# Designing a minibinder against a Bacillota nucleotidyltransferase domain-containing protein

The chosen site on this Bacillota nucleotidyltransferase domain-containing protein posed a problem of charge. Its helix, strand edges and loops carried many carboxylates among a few hydrophobic side chains, and covering such groups costs water interactions that a binder must replace. All structures and outcomes here were computed, and no affinity was measured.

Target sequence: MEQAIWEELAEGMANILGDKLEAVILYGSYARGTQDAESDIDIALILRGKPDRNTADHLQDFLTDMDIKHGKLFSVVDIDADRFVRLQNVLPFYRNIQTEGVVLWKTA

Starting binder, 82 residues: MTEEEIKEEMRLIARRQWEKFEATGGNVKDPYSFLTEEDREIMKFMSPAQRRLLKKIIKRHWERVKNQGPSPELRRQLEALQ

Backbone model:
């Protein structure tokens, strides 16, 4: 059941974001298995550059559809791919995503 | 209202909020400032869980539009004031 949700999320994001998308990473309580019924689903989007307005609009529509379909908020943070690699040993937030996160999708 | 009708109204309200945030760059004190009386009447048909979810969606929209920076149209207008 949850694996199907992760696949749906990852496929949709990859289709919308195209070659700007480096990775989709689940983190936070869902990645640790400590979530409760009110927990948001925390997602890190590792991006190569900033999407244009039309792509951002499409992503927001997709996220809203996913939220309503599954009854849970997808809380999404965008992280620049170069910064993620460079600062993973400097910024605790990036290190935690790197060590505790579950990679749902990664570019080849 | 049916469950499907309620979900459709949630989508419509969320889309209108996104559009208003894009037009203003999210420059409001309160992410719920654009909810109209009509919106609030429709929200009375939602369960408490659905209302909480919709408010979370609206707040996420607000936060994300602020991270985008001003639209090209708004940026051009702000630069013209310089």
């Amino acid at each position: 059941m949850e694996q199907a949700i992760w696949e749906e999320l990852a496929e949709g994001m990859a289709n919308i974001l195209g070659d700007k998308l480096e990775a989709v990473i689940l983190y936070g309580s869902y990645a640790r298995g400590t979530q409760d019924a009110e927990s948001d689903i925390d997602i890190a989007l590792i991006l190569r550059g900033k999407p244009d307005r039309n792509t951002a609009d499409h992503l927001q529509d997709f996220l809203t559809d996913m939220d309503i379909k599954h009854g849970k908020l997808f809380s999404v943070v965008d992280i620049d791919a170069d910064r993620f690699v460079r600062l993973q040993n400097v910024l605790p937030f990036y290190r935690n995503i790197q060590t505790e996160g579950v990679v749902l999708w990664k570019t080849a | 209202m049916t469950e499907e009708e309620i979900k459709e109204e949630m989508r419509l309200i969320a889309r209108r909020q996104w559009e208003k945030f894009e037009a203003t760059g999210g420059n409001v004190k309160d992410p719920y400032s654009f909810l109209t009386e009509e919106d609030r009447e429709i929200m009375k048909f939602m369960s408490p869980a659905q209302r909480r979810l919709l408010k979370k969606i609206i707040k996420r929209h607000w936060e994300r539009v602020k991270n985008q920076g001003p639209s090209p149209e708004l940026r051009r207008q702000l630069e013209a004031l310089q």

The binder met the target through helices 1 and 3. Each candidate was built from and compared with the template, the best design up to that point.

## K56H

K56H, in binder helix 3, was predicted to be strongly deleterious. Lysine had formed a salt bridge with target D40 and a hydrogen bond to the E38 backbone. Histidine, shorter and mostly uncharged, kept only the contact with target L73, suggesting that this loop needed a charge with reach.

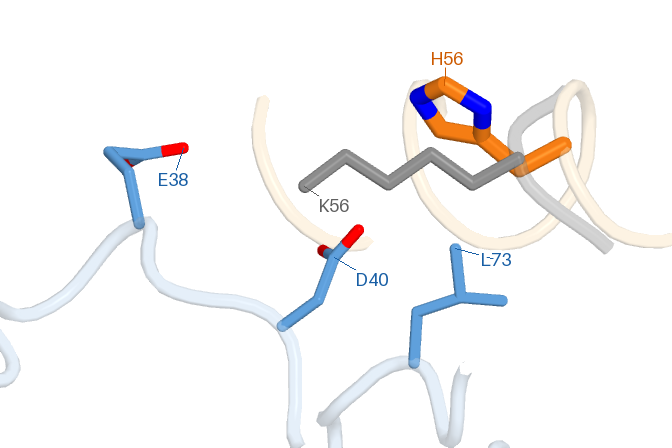
K56H beside target E38, D40 and L73, with the old side chain gray, the new one orange and target residues blue. Here and below, any dashes link polar atoms that lie close in one sampled model; the description keeps to bonds found in a majority of the models.

## R11L and I57G

Together, R11L in helix 1 and I57G in helix 3 ranked far worse, and no reliable complex emerged. Binder R11 had paired with target D65 and rested against I68, while binder I57 had touched target D67. Lost charge, lost packing or glycine's weak helix propensity could each have contributed.

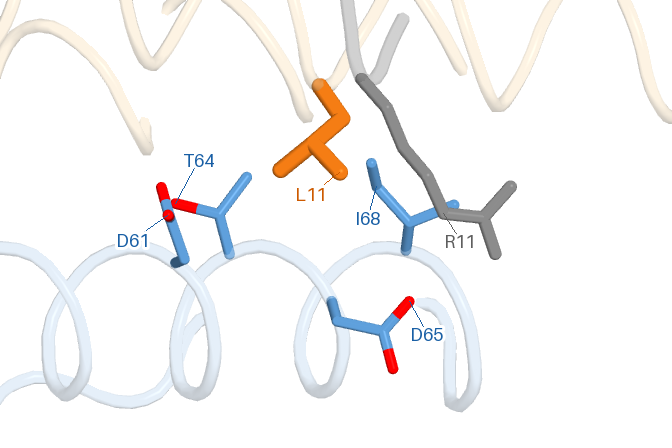
R11L with target D61, T64, D65 and I68.

## R60E

Predicted affinity decreased with R60E. This helix 3 arginine had bridged to target D67, touched L63 and hydrogen-bonded to the F74 backbone. In a shifted pose, glutamate instead met target L73 and the V76 backbone. Reversing the charge near an aspartate was a plausible cause.

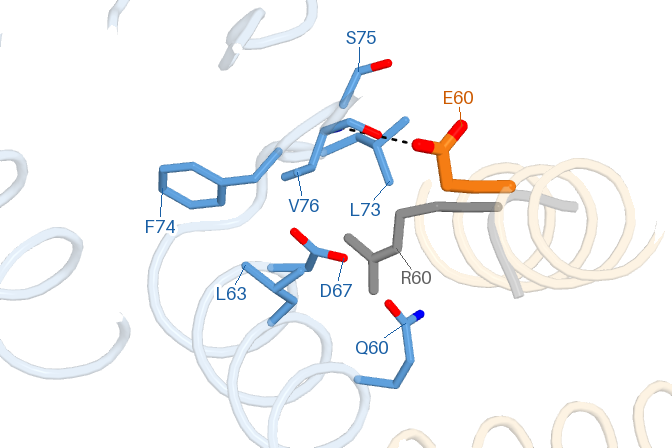
R60E with target D67, F74, V76 and their neighbors.

## A14N

A14N, in helix 1, was predicted to diminish binding. Both side chains only grazed target T64, so the contacts offered no explanation. Asparagine may have fitted less well than the small, helix-favoring alanine.

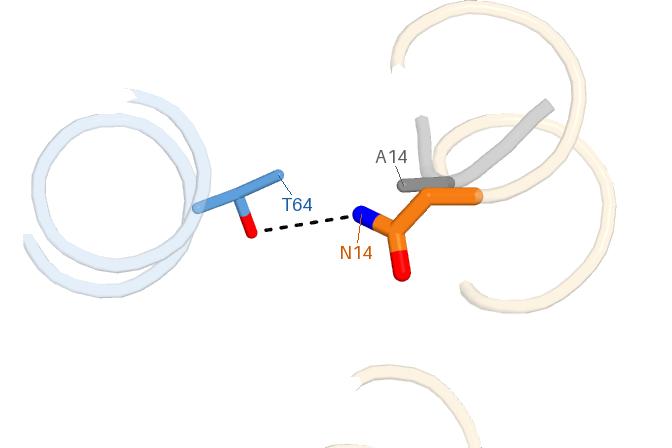
A14N beside target T64.

## I57F and G69E

The candidate carrying I57F and G69E was much less likely to bind, by the model, which could not place it with confidence. Binder I57 had lain against target D67, whereas G69, in a binder loop, had no lasting contact. Aromatic crowding or an altered loop were both possible, and neither was tested separately.

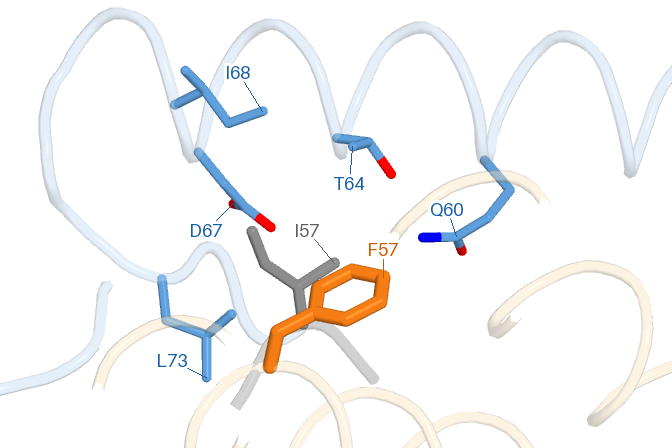
I57F with target Q60, T64, D67, I68 and L73.

## L53Y

L53Y was predicted to be highly deleterious and left the binding mode uncertain. The helix 3 leucine had nestled among target D67, G71, K72 and L73, where a helix gives way to a loop. That niche was probably too tight for an aromatic ring.

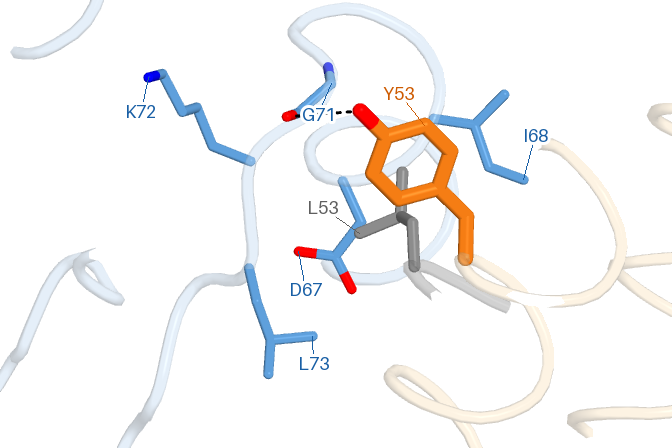
L53Y with target D67, I68, G71, K72 and L73.

## R11Y and A14L

Combining R11Y and A14L in helix 1 sharply decreased predicted affinity. Tyrosine lay against target D65 and I68 but could not replace arginine's salt bridge to D65. Leucine brushed target I68 as well as T64. The missing charge and the added bulk could not be disentangled.

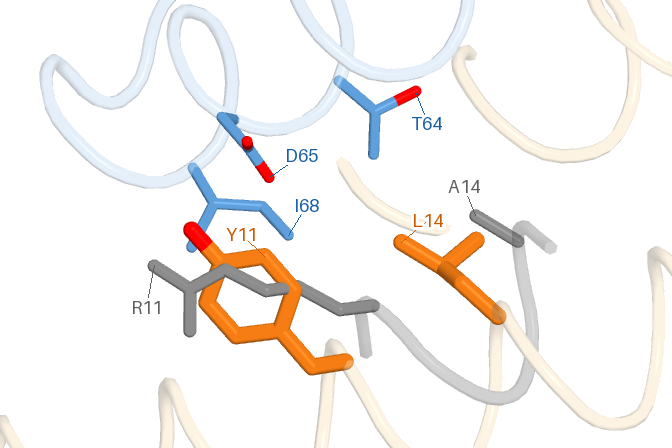
R11Y and A14L with target T64, D65 and I68.

## I57K and R60Q

I57K with R60Q ranked much worse. The new lysine touched target T64 and L73 and formed a salt bridge with D67. Glutamine lost arginine's bridge to that aspartate but kept the hydrogen bond to the target F74 backbone. The pose shifted, and binder W18 and K56 lost packing, so pairing D67 from another position was apparently not enough.

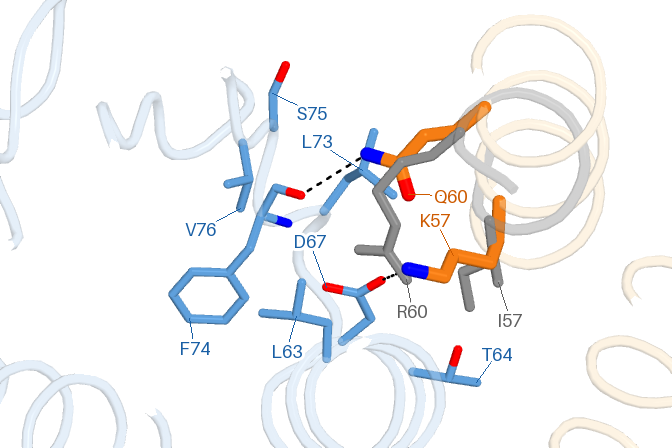
R60Q and I57K with target T64, D67, L73, F74 and their neighbors.

## H61N

H61N, in helix 3, was predicted to be beneficial and became the template. Histidine had hydrogen-bonded to target Q60 and T64; asparagine kept the T64 bond and still lay against Q60. Binder R15 gained a salt bridge to target D57, and binder I57 reached target T64, although binder R64 lost its packing against target Q60. A smaller neutral side chain may have let the helices settle better.

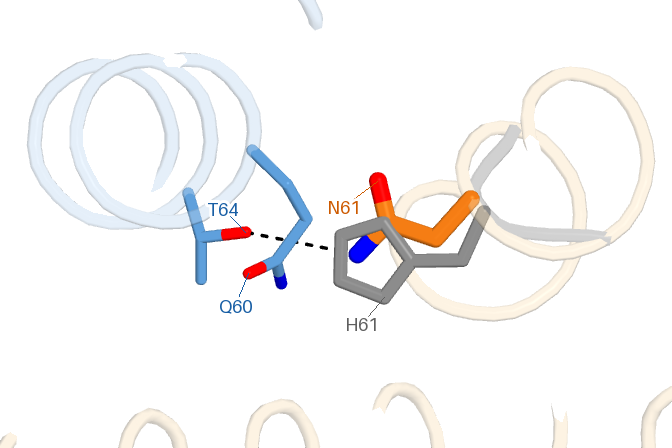
H61N with target Q60 and T64.

## K7F and R60T

With K7F and R60T, predicted affinity fell steeply and no dependable pose was found. Binder K7, in helix 1, had rested on target I68, while binder R60 had engaged target D67, L73 and the F74 backbone. Threonine lacked arginine's reach and charge, but the phenylalanine may also have contributed.

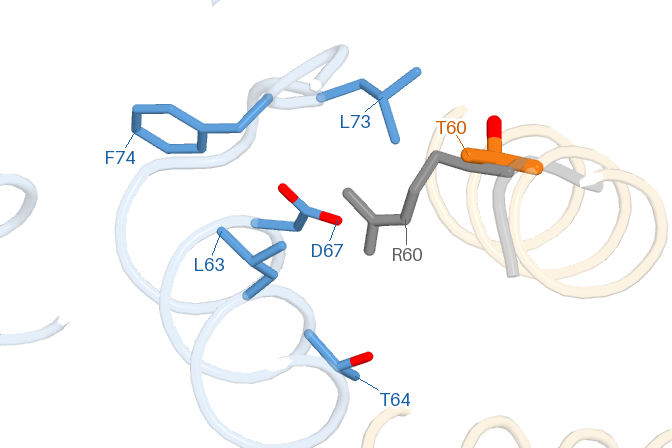
R60T with target L63, T64, D67, L73 and F74.

## N61D

N61D made the binder less likely to bind, by the model. The aspartate hydrogen-bonded to target Q60 in place of T64. Binder E22 gained a salt bridge to target R53, but binder R15 lost its bridge to target D57. Since aspartate and asparagine are similar in size, the added negative charge beside an acidic helix was the likely cost.

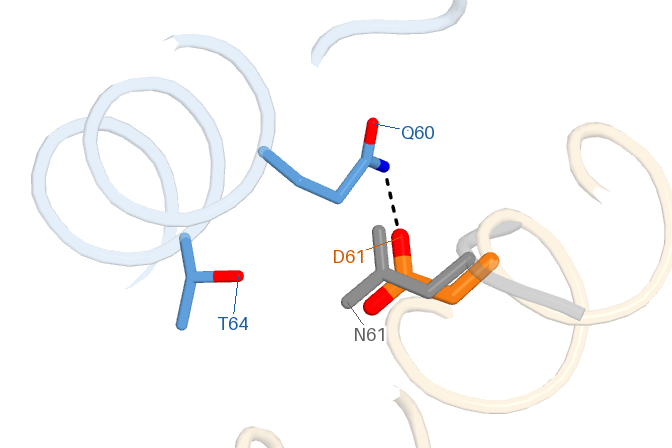
N61D with target Q60 and T64.

## K56R

K56R ranked far below the template. Arginine preserved both the salt bridge to target D40 and the contact with L73. Elsewhere, however, binder R15 lost its bridge to target D57 and binder L53 parted from target D67. Charge alone seemed insufficient here, perhaps because the broader guanidinium group disturbed the fit.

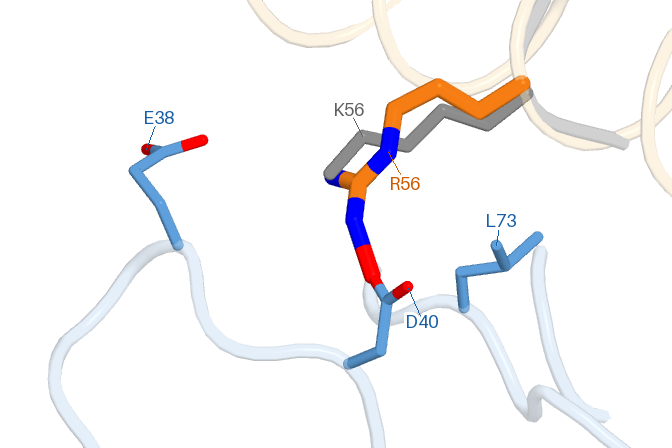
K56R with target E38, D40 and L73.

## R11K and R64V

The pair R11K and R64V was predicted to diminish binding greatly. Lysine touched target D65 and I68 without retaining the salt bridge. In helix 3, valine merely met target Q60, whereas arginine had bound D78 and the V76 backbone on a target strand. Two salt bridges disappeared at the changed positions, and their separate costs remained unknown.

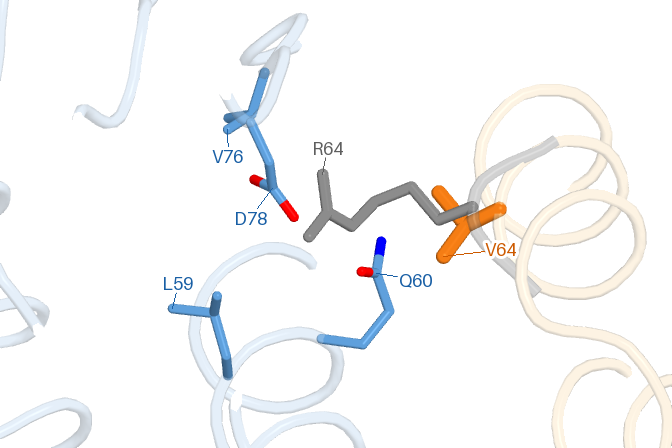
R64V with target L59, Q60, V76 and D78.

## N61R

A large decrease in predicted affinity followed N61R. Arginine gained a salt bridge with target D57 and stayed against Q60, but gave up the hydrogen bond to T64. Binder W18 also lost its bond to target D57, suggesting that the long side chain competed with an existing partner.

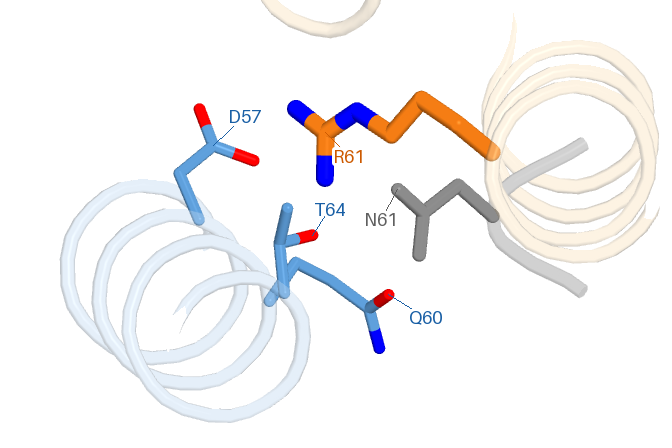
N61R with target D57, Q60 and T64.

## R60W

R60W was much less likely to bind, by the model. Tryptophan spread across target L73, S75, V76 and V77, and its backbone partner was V76 rather than F74. The salt bridge to target D67 vanished, and broader packing apparently did not compensate.

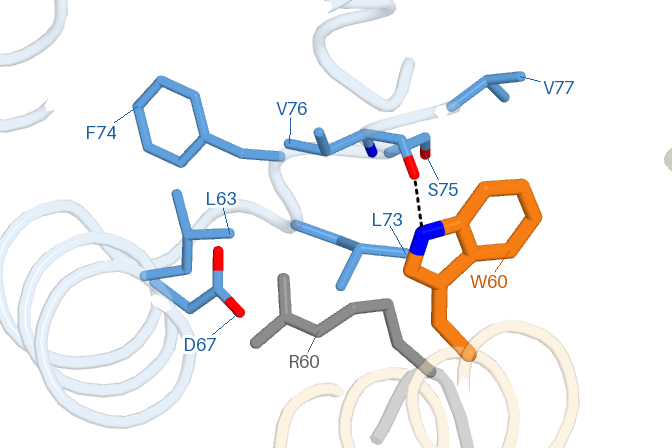
R60W with target D67, L73, F74, S75, V76, V77 and L63.

## K55Y and L74A

K55Y in helix 3 and L74A in helix 4 were together predicted to boost binding, and both joined H61N in the template. Neither position made a persistent target contact before or after, so the contacts did not explain the gain. An effect on the binder's own fold was possible, but neither change could be credited alone.

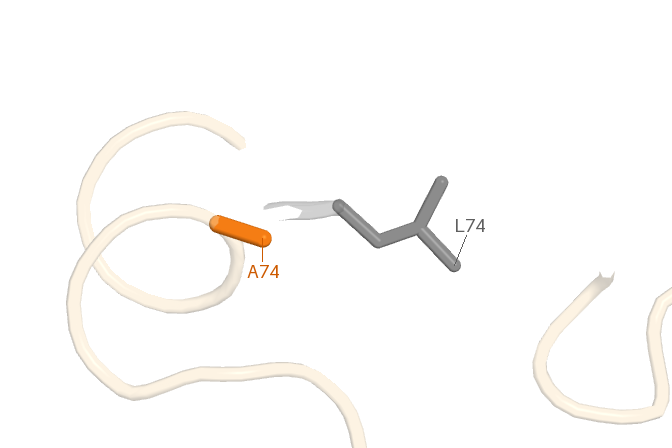
L74A, with the old binder overlaid on the new pose and no target residue near enough to draw.

## L53W

L53W ranked far worse and yielded no trustworthy pose. Like tyrosine, tryptophan probably overfilled the space that leucine had occupied among target D67, G71, K72 and L73.

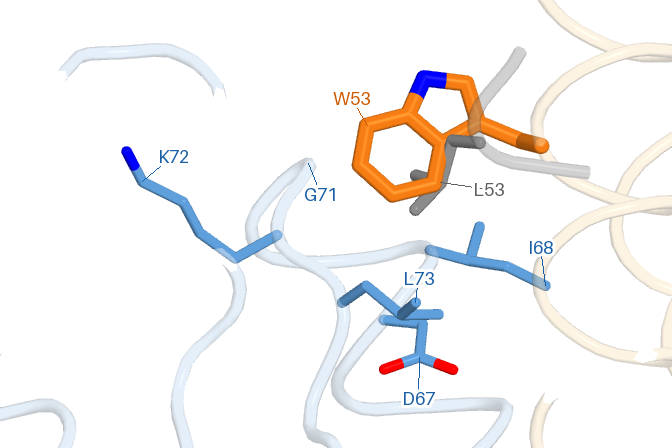
L53W with target D67, I68, G71, K72 and L73.

## I57V

I57V was predicted to be deleterious. Valine kept isoleucine's contacts with target T64 and D67 but no longer reached I68. Despite new contacts elsewhere, binder W18 and N61 lost side-chain hydrogen bonds to target D57 and Q60, respectively. Isoleucine's extra carbon seemed to help seat helix 3.

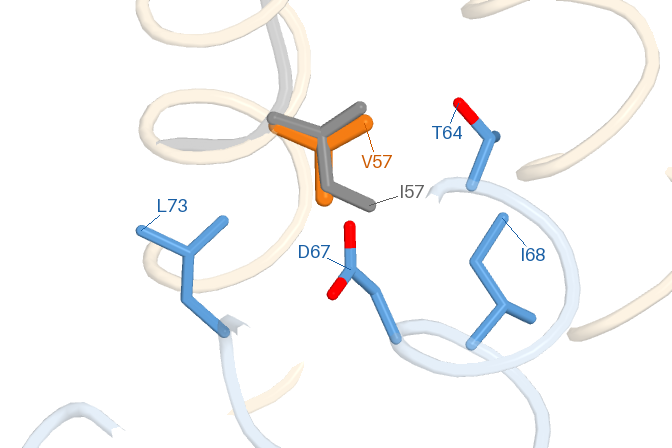
I57V with target T64, D67, I68 and L73.

## A14Y

A14Y decreased predicted affinity markedly. Where alanine had only skimmed target T64, tyrosine pressed against it and hydrogen-bonded to target D61. Yet binder W18 lost its bond to target D57, and binder I57 lost contact with target I68. The ring may have wedged the surfaces apart.

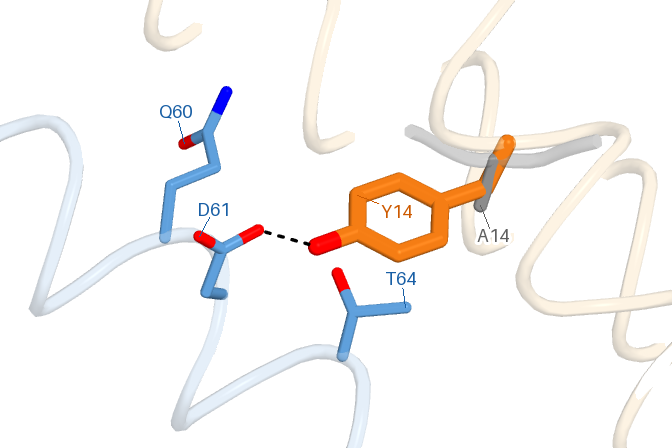
A14Y with target Q60, D61 and T64.

## The final design

The best design carried K55Y, H61N and L74A. It ranked far better than the start, and its interface was predicted with confidence.

Final sequence: MTEEEIKEEMRLIARRQWEKFEATGGNVKDPYSFLTEEDREIMKFMSPAQRRLLYKIIKRNWERVKNQGPSPEARRQLEALQ

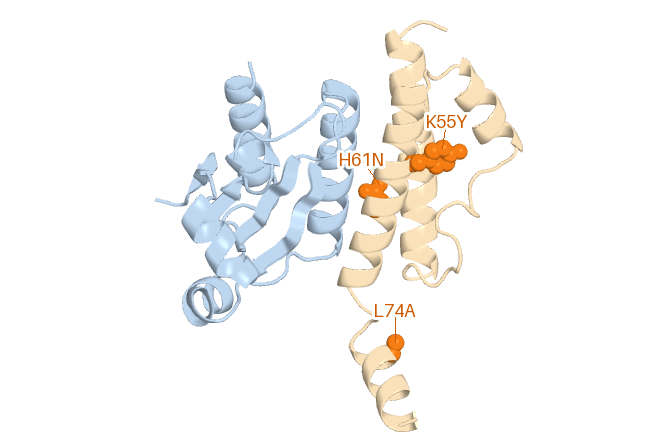
The final complex, with the target pale blue, the binder pale orange and side chains differing from the start as orange spheres.

## What the target wants from a binder

The predictions favored positive side chains matched in both reach and shape to the target's carboxylates. Single changes supported lysine at binder position 56, facing target D40, and arginine at 60, spanning target D67 and the F74 backbone. Binder R11 and R64 paired with target D65 and D78, but were changed only in combinations. Binder R15, bridging target D57 and D61, and R52, paired with target E38, went untested, as did the hydrogen bond from binder W18 to target D57.

Between these charges, the model preferred modest side chains: leucine at binder position 53 against the target's G71–L73 loop, isoleucine at 57 against target T64, D67 and I68, and alanine at 14. Binder K7 and M10 also covered target I68. At binder position 61, neutral asparagine facing target Q60 was preferred to histidine, aspartate and arginine.

The predictions argued against aromatic rings at binder positions 14, 53 and 60, negative charge at 60 or 61, and even the conservative changes K56R and I57V. They also disfavored new salt bridges or broader packing gained at the expense of existing contacts.